The target is a VRR-NUC domain-containing protein from Roseobacteraceae.

Target sequence: MAQRPRRKKNNPEADAQRVIVRDLNRLIIPPYVLHHSPNEAGKASKVAQSILKGMGLHPGFSDLVVFGPERRAAFLEVKAGKNQATPEQIAFGRDVWSFGWVWGVVRNTEDAVALLQRADIPLRIKGGL

Starting minibinder sequence: MSDEELIELIIEENKPLSNEDVVVIRILVPIEEDEEDLEELGEELAEFIKKTIKRVREKYEDFKNASFKLSIHERDDGGVTIYIFLFNPEKR

A model of the two together, with the target as the first chain:
């Protein structure tokens, strides 16, 4: 099959995050809340990108946080393919672990569910997806 | 009210989310439907966040070298919620 030069750039991490968010919104039980990056085209996304630029930070579109009762929290770094956490992300993850919270890299919904279960966050599933 | 006064109020209001290991600051930001300069708003918020981090590092001796993490999330009303997590390096 012949390939043509692409006119639009794919963002596989954003694609993975979209699927994970969709699925977790179905699985997470109130009062636990999934916090995720704003929509790409909306005003909130534009404000968020400007904040990160002003802070000298890379725009973090893959940051997901689940937080709720009993101070249970999970911090999810979404990565696509073989992409790895940066040294800065790993350092943050060690801080999170040291406080008894959960941090991990997730590439799909199965990874995300496993991490939330490790955090003892209740989900609408029995034994898996 | 000055930024400095507002920052002190926000830190006090967020004490229940914080403990000796981590300071958590939650900032609720409205975005009006007719807001015209989103880049300027974001720039102003970034300066406010920097001032807040600086103030937390000054206010709490154990946090003077704290690392931080930002999480920025869209609310259903179209505004954003900003979480700043500052971690006590002495608890690692």
């Amino acid at each position: 099959m012949a390939q043509r030069p692409r006119r639009k750039k794919n963002n596989p991490e954003a694609d993975a995050q979209r699927v994970i968010v969709r699925d977790l919104n179905r699985l997470i039980i109130p009062p636990y809340v999934l916090h995720h990056s704003p929509n790409e085209a909306g005003k909130a996304s534009k404000v968020a990108q400007s904040i990160l630029k002003g802070m000298g930070l890379h725009p973090g579109f893959s940051d997901l946080v689940v937080f709720g009762p009993e101070r249970r929290a999970a911090f999810l770094e979404v990565k696509a393919g073989k992409n790895q956490a940066t040294p800065e992300q790993i350092a943050f993850g060690r801080d999170v672990w040291s406080f008894g919270w959960v941090w991990g890299v997730v590439r799909n919904t199965e990874d995300a569910v496993a991490l939330l279960q490790r955090a003892d966050i209740p989900l609408r599933i029995k034994g898996g997806l | 009210m000055s930024d400095e006064e507002l920052i002190e109020l926000i830190i006090e209001e967020n004490k229940p989310l914080s403990n000796e290991d981590v300071v958590v600051i939650r900032i609720l930001v409205p975005i009006e439907e007719d807001e015209e300069d989103l880049e300027e708003l974001g720039e102003e918020l970034a300066e406010f966040i920097k001032k807040t981090i600086k103030r937390v590092r000054e206010k709490y001796e154990d946090f003077k070298n704290a690392s931080f993490k930002l999480s920025i999330h869209e609310r259903d009303d179209g505004g954003v919620t900003i979480y700043i997590f500052l971690f006590n390096p002495e608890k690692r």

None of these binders has been made or assayed; all structures and binding effects are predictions.

The binder's F85V/F87V/R92Y variant, modelled with the target, appears to bind far more weakly than the starting design, the first baseline. Originally, Phe85 rests on the target's Phe75 and Trp101, and Phe87 on its Phe92, Asp95 and Phe99. The variant has no reliable placement, possibly because two small valines cannot cover this aromatic patch.

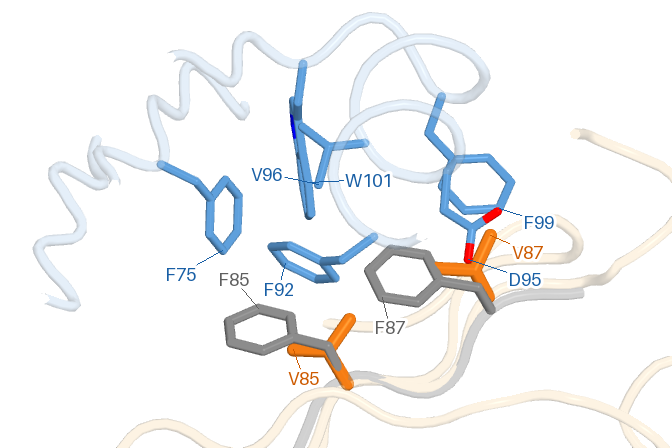
F85V and F87V near target Phe75, Phe92, Phe99 and Trp101, overlaid on the baseline pose, with old side chains gray, new ones orange and target residues blue. In every panel, a dashed line is a polar contact in that particular model; some don't hold up in repeat predictions, and the text doesn't count them.

Compared with the baseline, E39T/G78Y is predicted to bind much more weakly, and its position is uncertain. Threonine cannot reproduce the salt bridge from Glu39 to target Lys53, and tyrosine may crowd the spot where Gly78 grazes target Ala44.

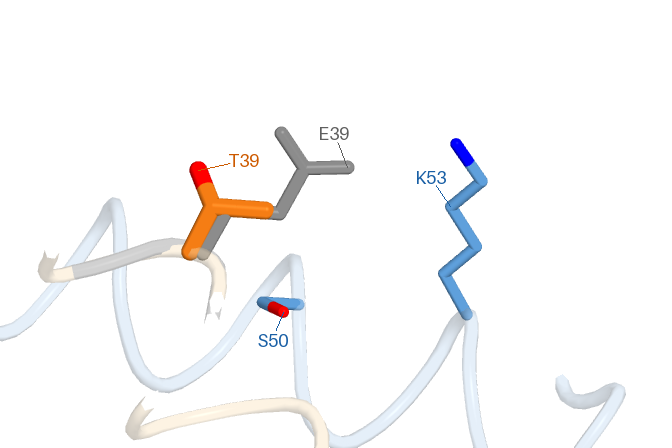
E39T near target Ser50 and Lys53, overlaid on the baseline pose.

The D21N/H73F design engages the target more strongly in the model and becomes the baseline. On the binder's second strand, Phe73 gives up the histidine's hydrogen bond to the target's His36 backbone, but still lies against His35 and His36 and also reaches Val65. A nonpolar ring plausibly suits that valine, although Asn21, which brushes target Ser98, may contribute.

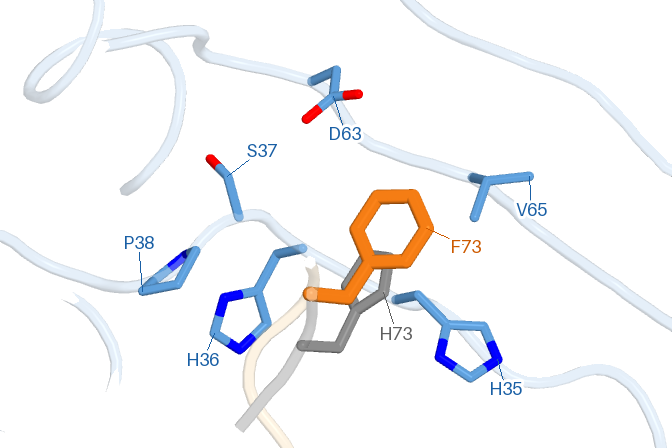
H73F with target His35, His36 and Val65.

Judged against the baseline, the predicted hold of V22A/I49V/Y83W is neither firmer nor looser, so the baseline stays. Ala22 loses the contact with target Phe99, while Val49 and Trp83 keep their predecessors' target partners, Met55 and Phe67. These positions seem to tolerate some change in size.

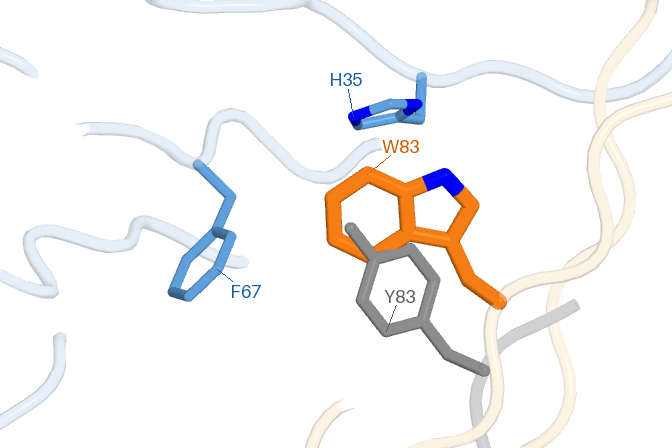
Y83W with target His35 and Phe67.

For A46S/F85Y, predicted affinity declines sharply, and no dependable pose emerges. In the baseline, Ala46 on the binder's second helix fits against target Ile51, Gly54 and Met55, while Phe85 meets Phe75, Phe92 and Trp101. Each mutation adds a hydroxyl to a nonpolar contact, where burying it could be costly.

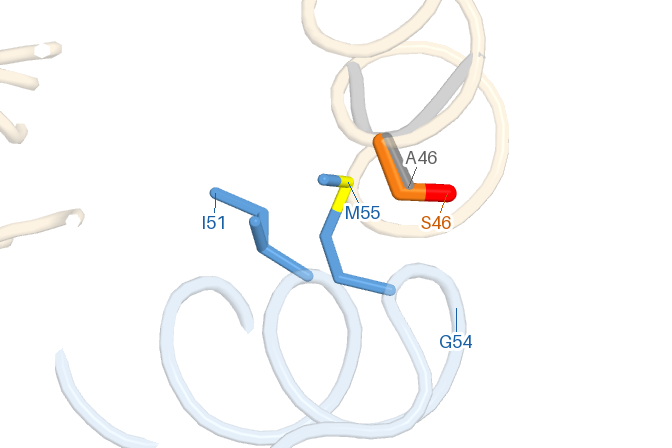
A46S near target Ile51, Gly54 and Met55, overlaid on the baseline pose.

The L45N/F73D/E74Y variant is seemingly a far weaker binder, which the model cannot place with confidence. Polar side chains replace Leu45, which covers target Ile51, and Phe73, which reaches target Val65. Tyrosine also replaces Glu74, which hydrogen-bonds to the backbone of target His36 and Asn39. Lost hydrophobic packing is one likely cause.

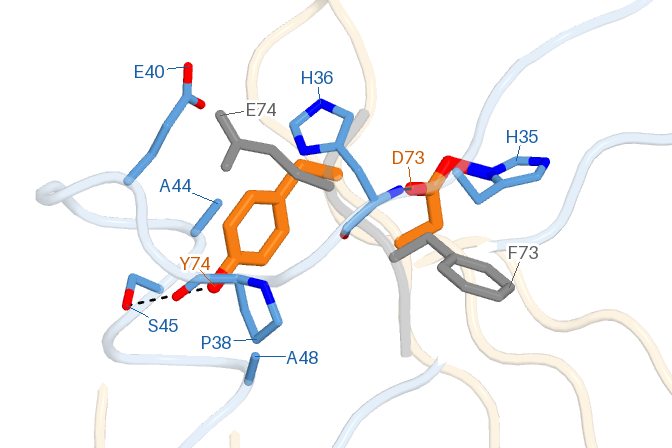
E74Y and F73D near target His35, His36, Pro38 and Ala44.

Relative to the baseline, K64E/S71M/F87I has much stronger predicted binding and is carried forward. Ser71 had no stable target contact, whereas Met71 extends from the second strand to target Asp63, Val65, Phe75 and Phe92. Ile87 retains target Asp95 and Phe99 but leaves Phe92, and Glu64 makes no lasting contact. Methionine filling a largely hydrophobic space is an attractive explanation, though no design isolates it.

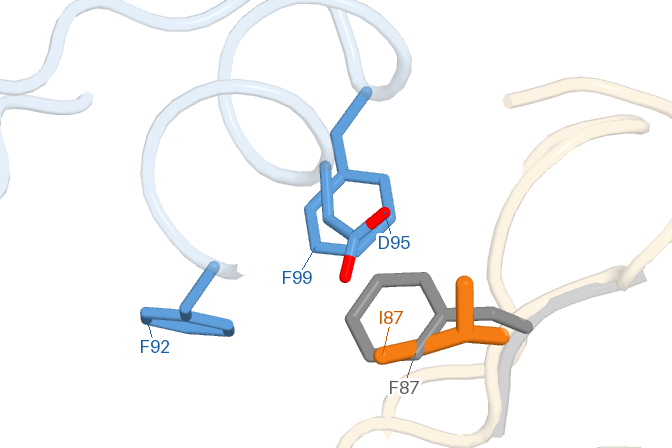
F87I with target Phe92, Asp95 and Phe99.

The N21Y/I31H/I72V design is expected to engage the target far less strongly than the new baseline, and lacks a credible pose. The mutations replace Asn21, now hydrogen-bonded to the target's Ser98 backbone, Ile31, which lies against target Lys43 and Val47, and Ile72, which nestles among target Ala48, Ile51 and Leu52. Even the shortening to valine could leave a gap.

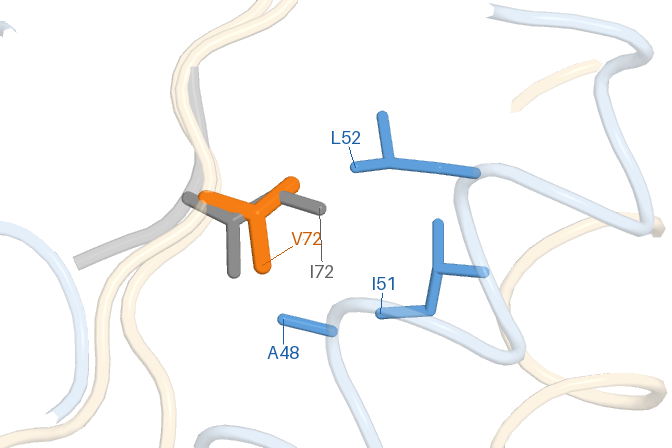
I72V near target Ala48, Ile51 and Leu52, overlaid on the baseline pose.

The modelled hold of E43D/F68W/R92Y is much looser than the baseline's. Asp43 still bonds to target Ser50, and Trp68 adds target Leu57 to the existing Met55 contact. However, Tyr92 exchanges a salt bridge with target Asp95 for a neutral hydrogen bond and packing, and the binder's Asn19 and Tyr83 lose hydrogen bonds. These polar losses may outweigh the larger ring's reach.

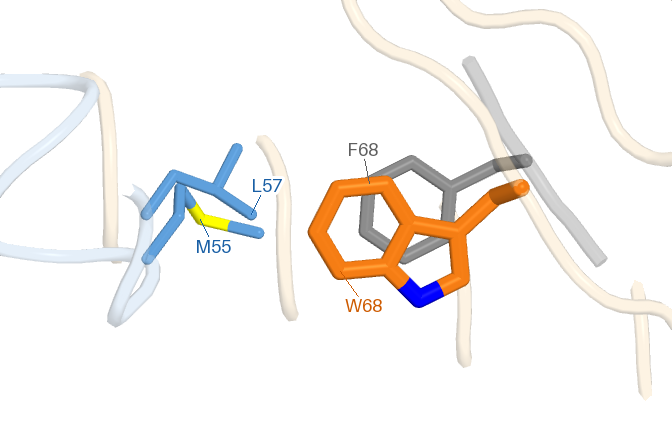
F68W with target Met55 and Leu57.

With R26E/F48L/V80L, computed affinity improves, making this design the baseline. Val80 on the third strand touched target Ala44; the longer Leu80 also reaches Val47, a good hydrophobic match. The binder's Lys91 gains a salt bridge to target Asp95. Positions 26 and 48 have no steady target contact before or after, so any effect of theirs is probably indirect.

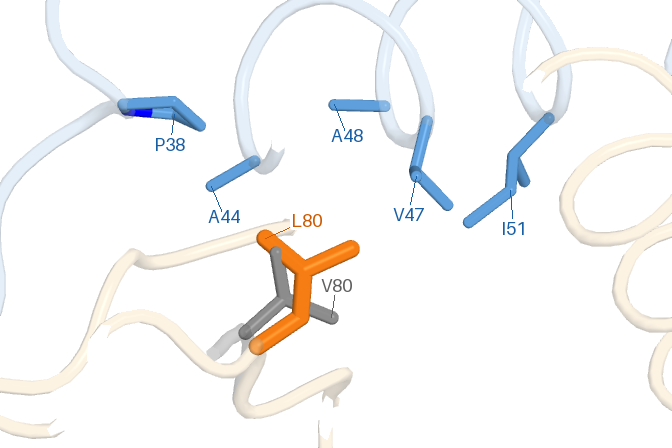
V80L with target Ala44 and Val47.

In its modelled complex, L41M/K69F/K91A appears to be a much weaker binder. Met41 keeps leucine's contact with target Val47, and Phe69 adds target Phe99 to Phe92. Ala91, however, loses the lysine's salt bridge and packing with target Asp95, which the extra aromatic contact may be unable to offset.

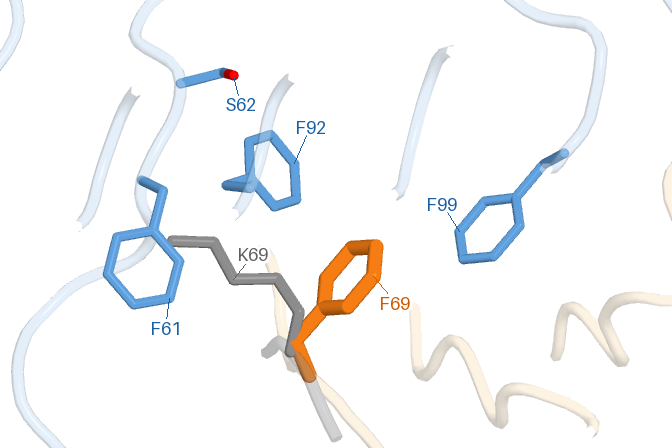
K69F with target Phe92 and Phe99.

Against the baseline, E35I/F73W is far weaker in predicted binding. The loop residue Glu35 made a backbone hydrogen bond with target Lys43, which Ile35 only skims. Trp73 keeps target His35 but loses His36 and Val65, suggesting that its double ring fits this site poorly.

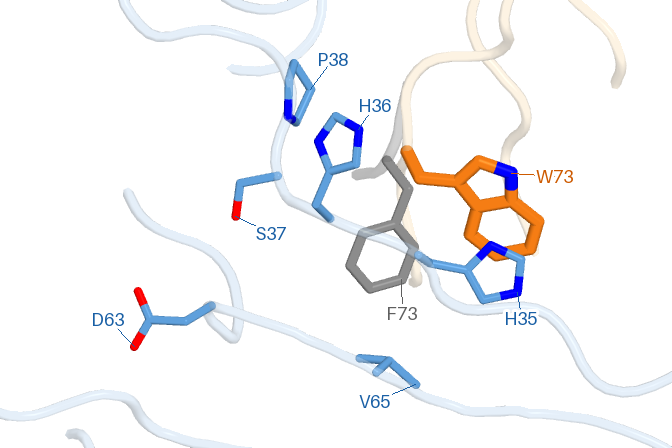
F73W with target His35, His36 and Val65.

The I53Y/I87L variant engages the target much less strongly in the model. Tyr53 loses a marginal contact with target Met55, while Leu87 meets the same target residues as Ile87. Elsewhere, binder Met71 leaves target Val65, and the Lys91 salt bridge and an Asn19 hydrogen bond disappear. The contacts at the mutated positions do not explain so large a drop.

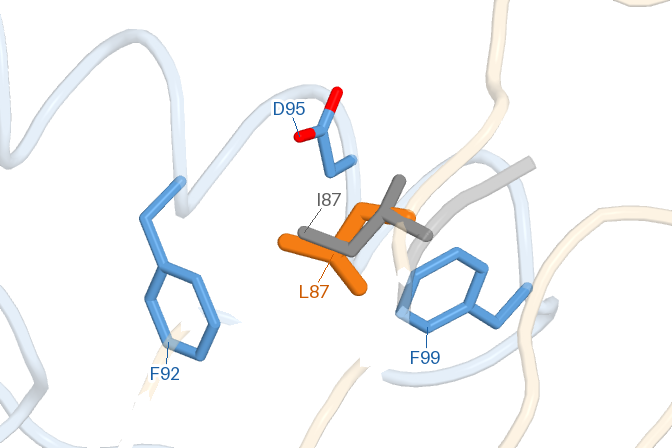
I87L with target Phe92, Asp95 and Phe99.

For L17K/L80F, the predicted grip is looser than the baseline's. Lys17 preserves the backbone hydrogen bond with target Arg71, but brings a like charge near it. Phe80 adds target Ile51 to Ala44 and Val47, while binder Ile31 loses Val47. Either repulsion or crowding could be responsible.

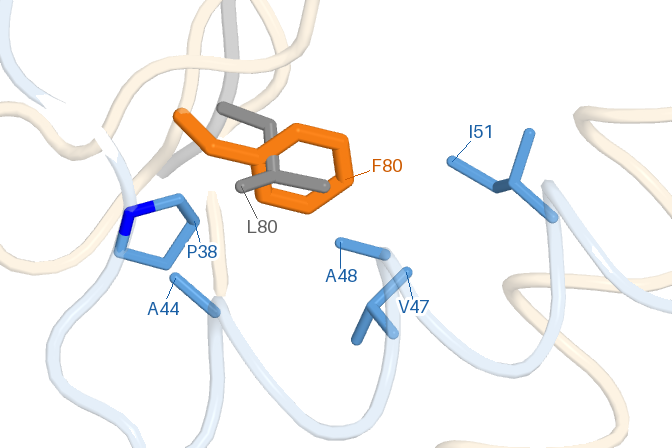
L80F with target Ala44, Val47 and Ile51.

Predicted affinity also declines for L17E/S18A/N19G. In the baseline, this binder loop lies along target Arg71, and Asn19 hydrogen-bonds to the target's Phe99 backbone. None of the three replacements keeps a steady contact, even though glutamate could complement arginine. Glycine may make the loop too flexible.

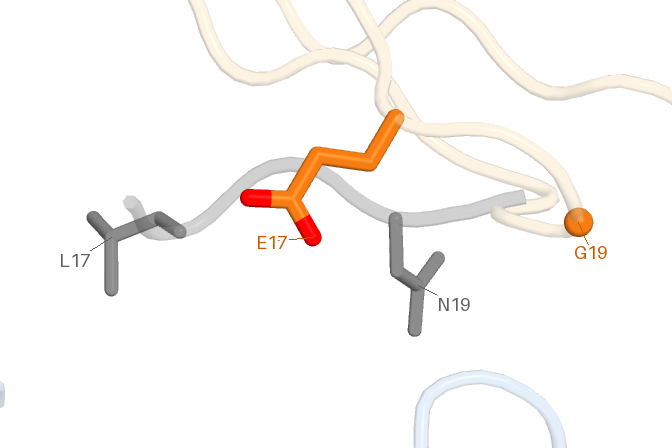
L17E and N19G, with the baseline binder overlaid on the new pose and no target residue close enough to draw.

The E39K/F68M/F73Y design, modelled on the target, seems a far weaker binder. Lys39 replaces the salt bridge to target Lys53 with a potentially repulsive pairing, and Met68 only grazes the target's Met55, on which Phe68 rested. Tyr73 keeps all of phenylalanine's partners, so the other two mutations are the more evident suspects.

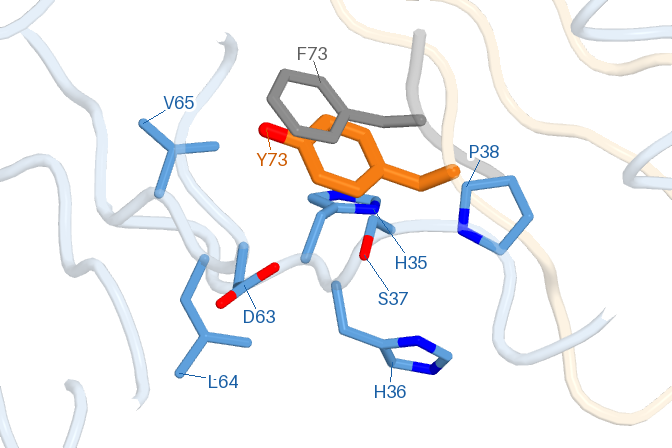
F73Y with target His35, His36 and Val65.

Set against the baseline, D34K/F85S has much weaker computed binding and no trustworthy pose. Serine removes the ring that lies on target Phe67 and Phe75, and Lys34 puts a positive charge near target Lys43. This is the third design to replace Phe85 and lose its placement, suggesting that the ring is an anchor.

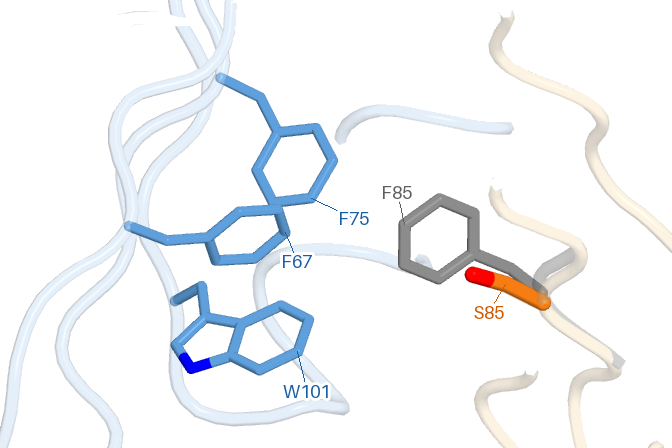
F85S near target Phe67, Phe75 and Trp101, overlaid on the baseline pose.

The L45F/F68Y/E74N variant is predicted to engage the target less strongly. Phe45 and Tyr68 maintain the contacts with target Ile51 and Met55. Asn74 keeps the backbone pairing with target His36 but loses Ala44 and the hydrogen bond to Asn39, perhaps because it is shorter than glutamate.

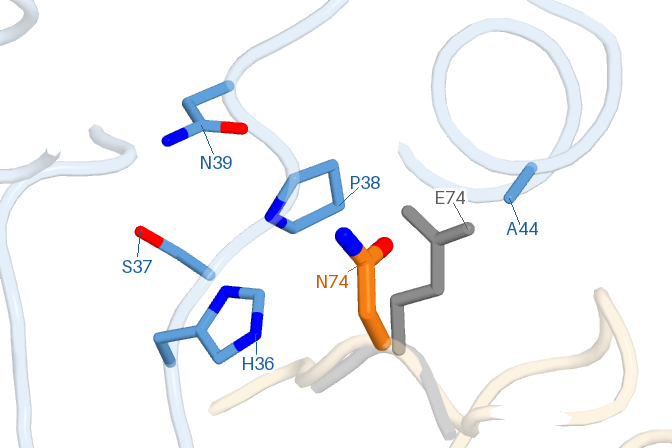
E74N with target His36, Pro38, Asn39 and Ala44.

The expected hold of K69L/F73M is far looser than the baseline's. Leu69 keeps target Phe92 and adds Asp95, but has no charge to complement it. Met73 retains both target histidines and trades Val65 for Leu64, while binder Met71 also loses Val65. Uncovering that valine may contribute to the decline.

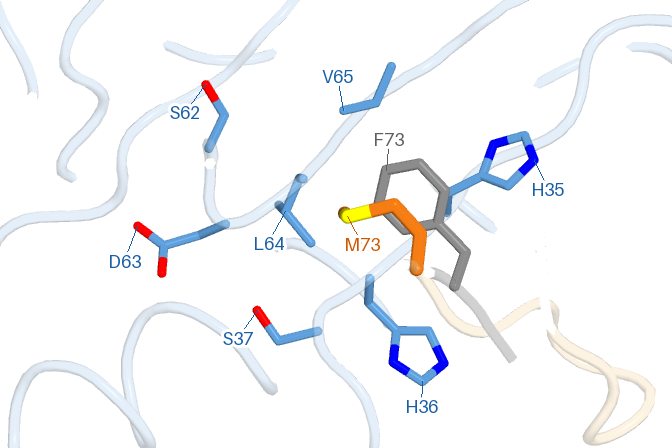
F73M with target His35, His36, Leu64 and Val65.

The best design overall carries D21N/R26E/F48L/K64E/S71M/F73F's parent change H73F/V80L/F87I, accumulated over three steps. It has a confidently modelled interface and is predicted to bind far more strongly than the starting design.

Final sequence: MSDEELIELIIEENKPLSNENVVVIEILVPIEEDEEDLEELGEELAELIKKTIKRVREKYEDFENASFKLMIFERDDGGLTIYIFLINPEKR

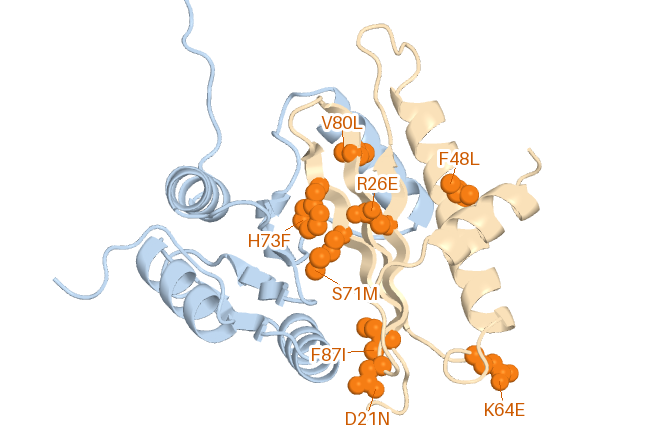
The final complex, with the target pale blue, the binder pale orange and the mutated side chains as orange spheres.

Because every design combines mutations, preferences at single positions remain inferences. The predictions favor hydrophobic coverage of two target surfaces. The binder's Met71, Phe73, Phe85 and Ile87, with an aromatic residue at 83, cover the region containing target His35, Val65, Phe67, Phe75, Phe92 and Phe99. The target helix from Lys43 to Met55 is best matched by aliphatic binder residues at 31, 45, 72 and 80, a small nonpolar Ala46, and Phe68.

Around this core, the predictions favor binder Glu39 opposite target Lys53 and binder Lys91 opposite target Asp95, along with hydrogen bonds from binder Asn19, Asn21 and Glu74 to the target backbone. They disfavor designs that replace Phe73 or Phe85, add polar groups to the hydrophobic contacts, place lysine beside the target's positive residues, or enlarge side chains at the expense of neighboring contacts.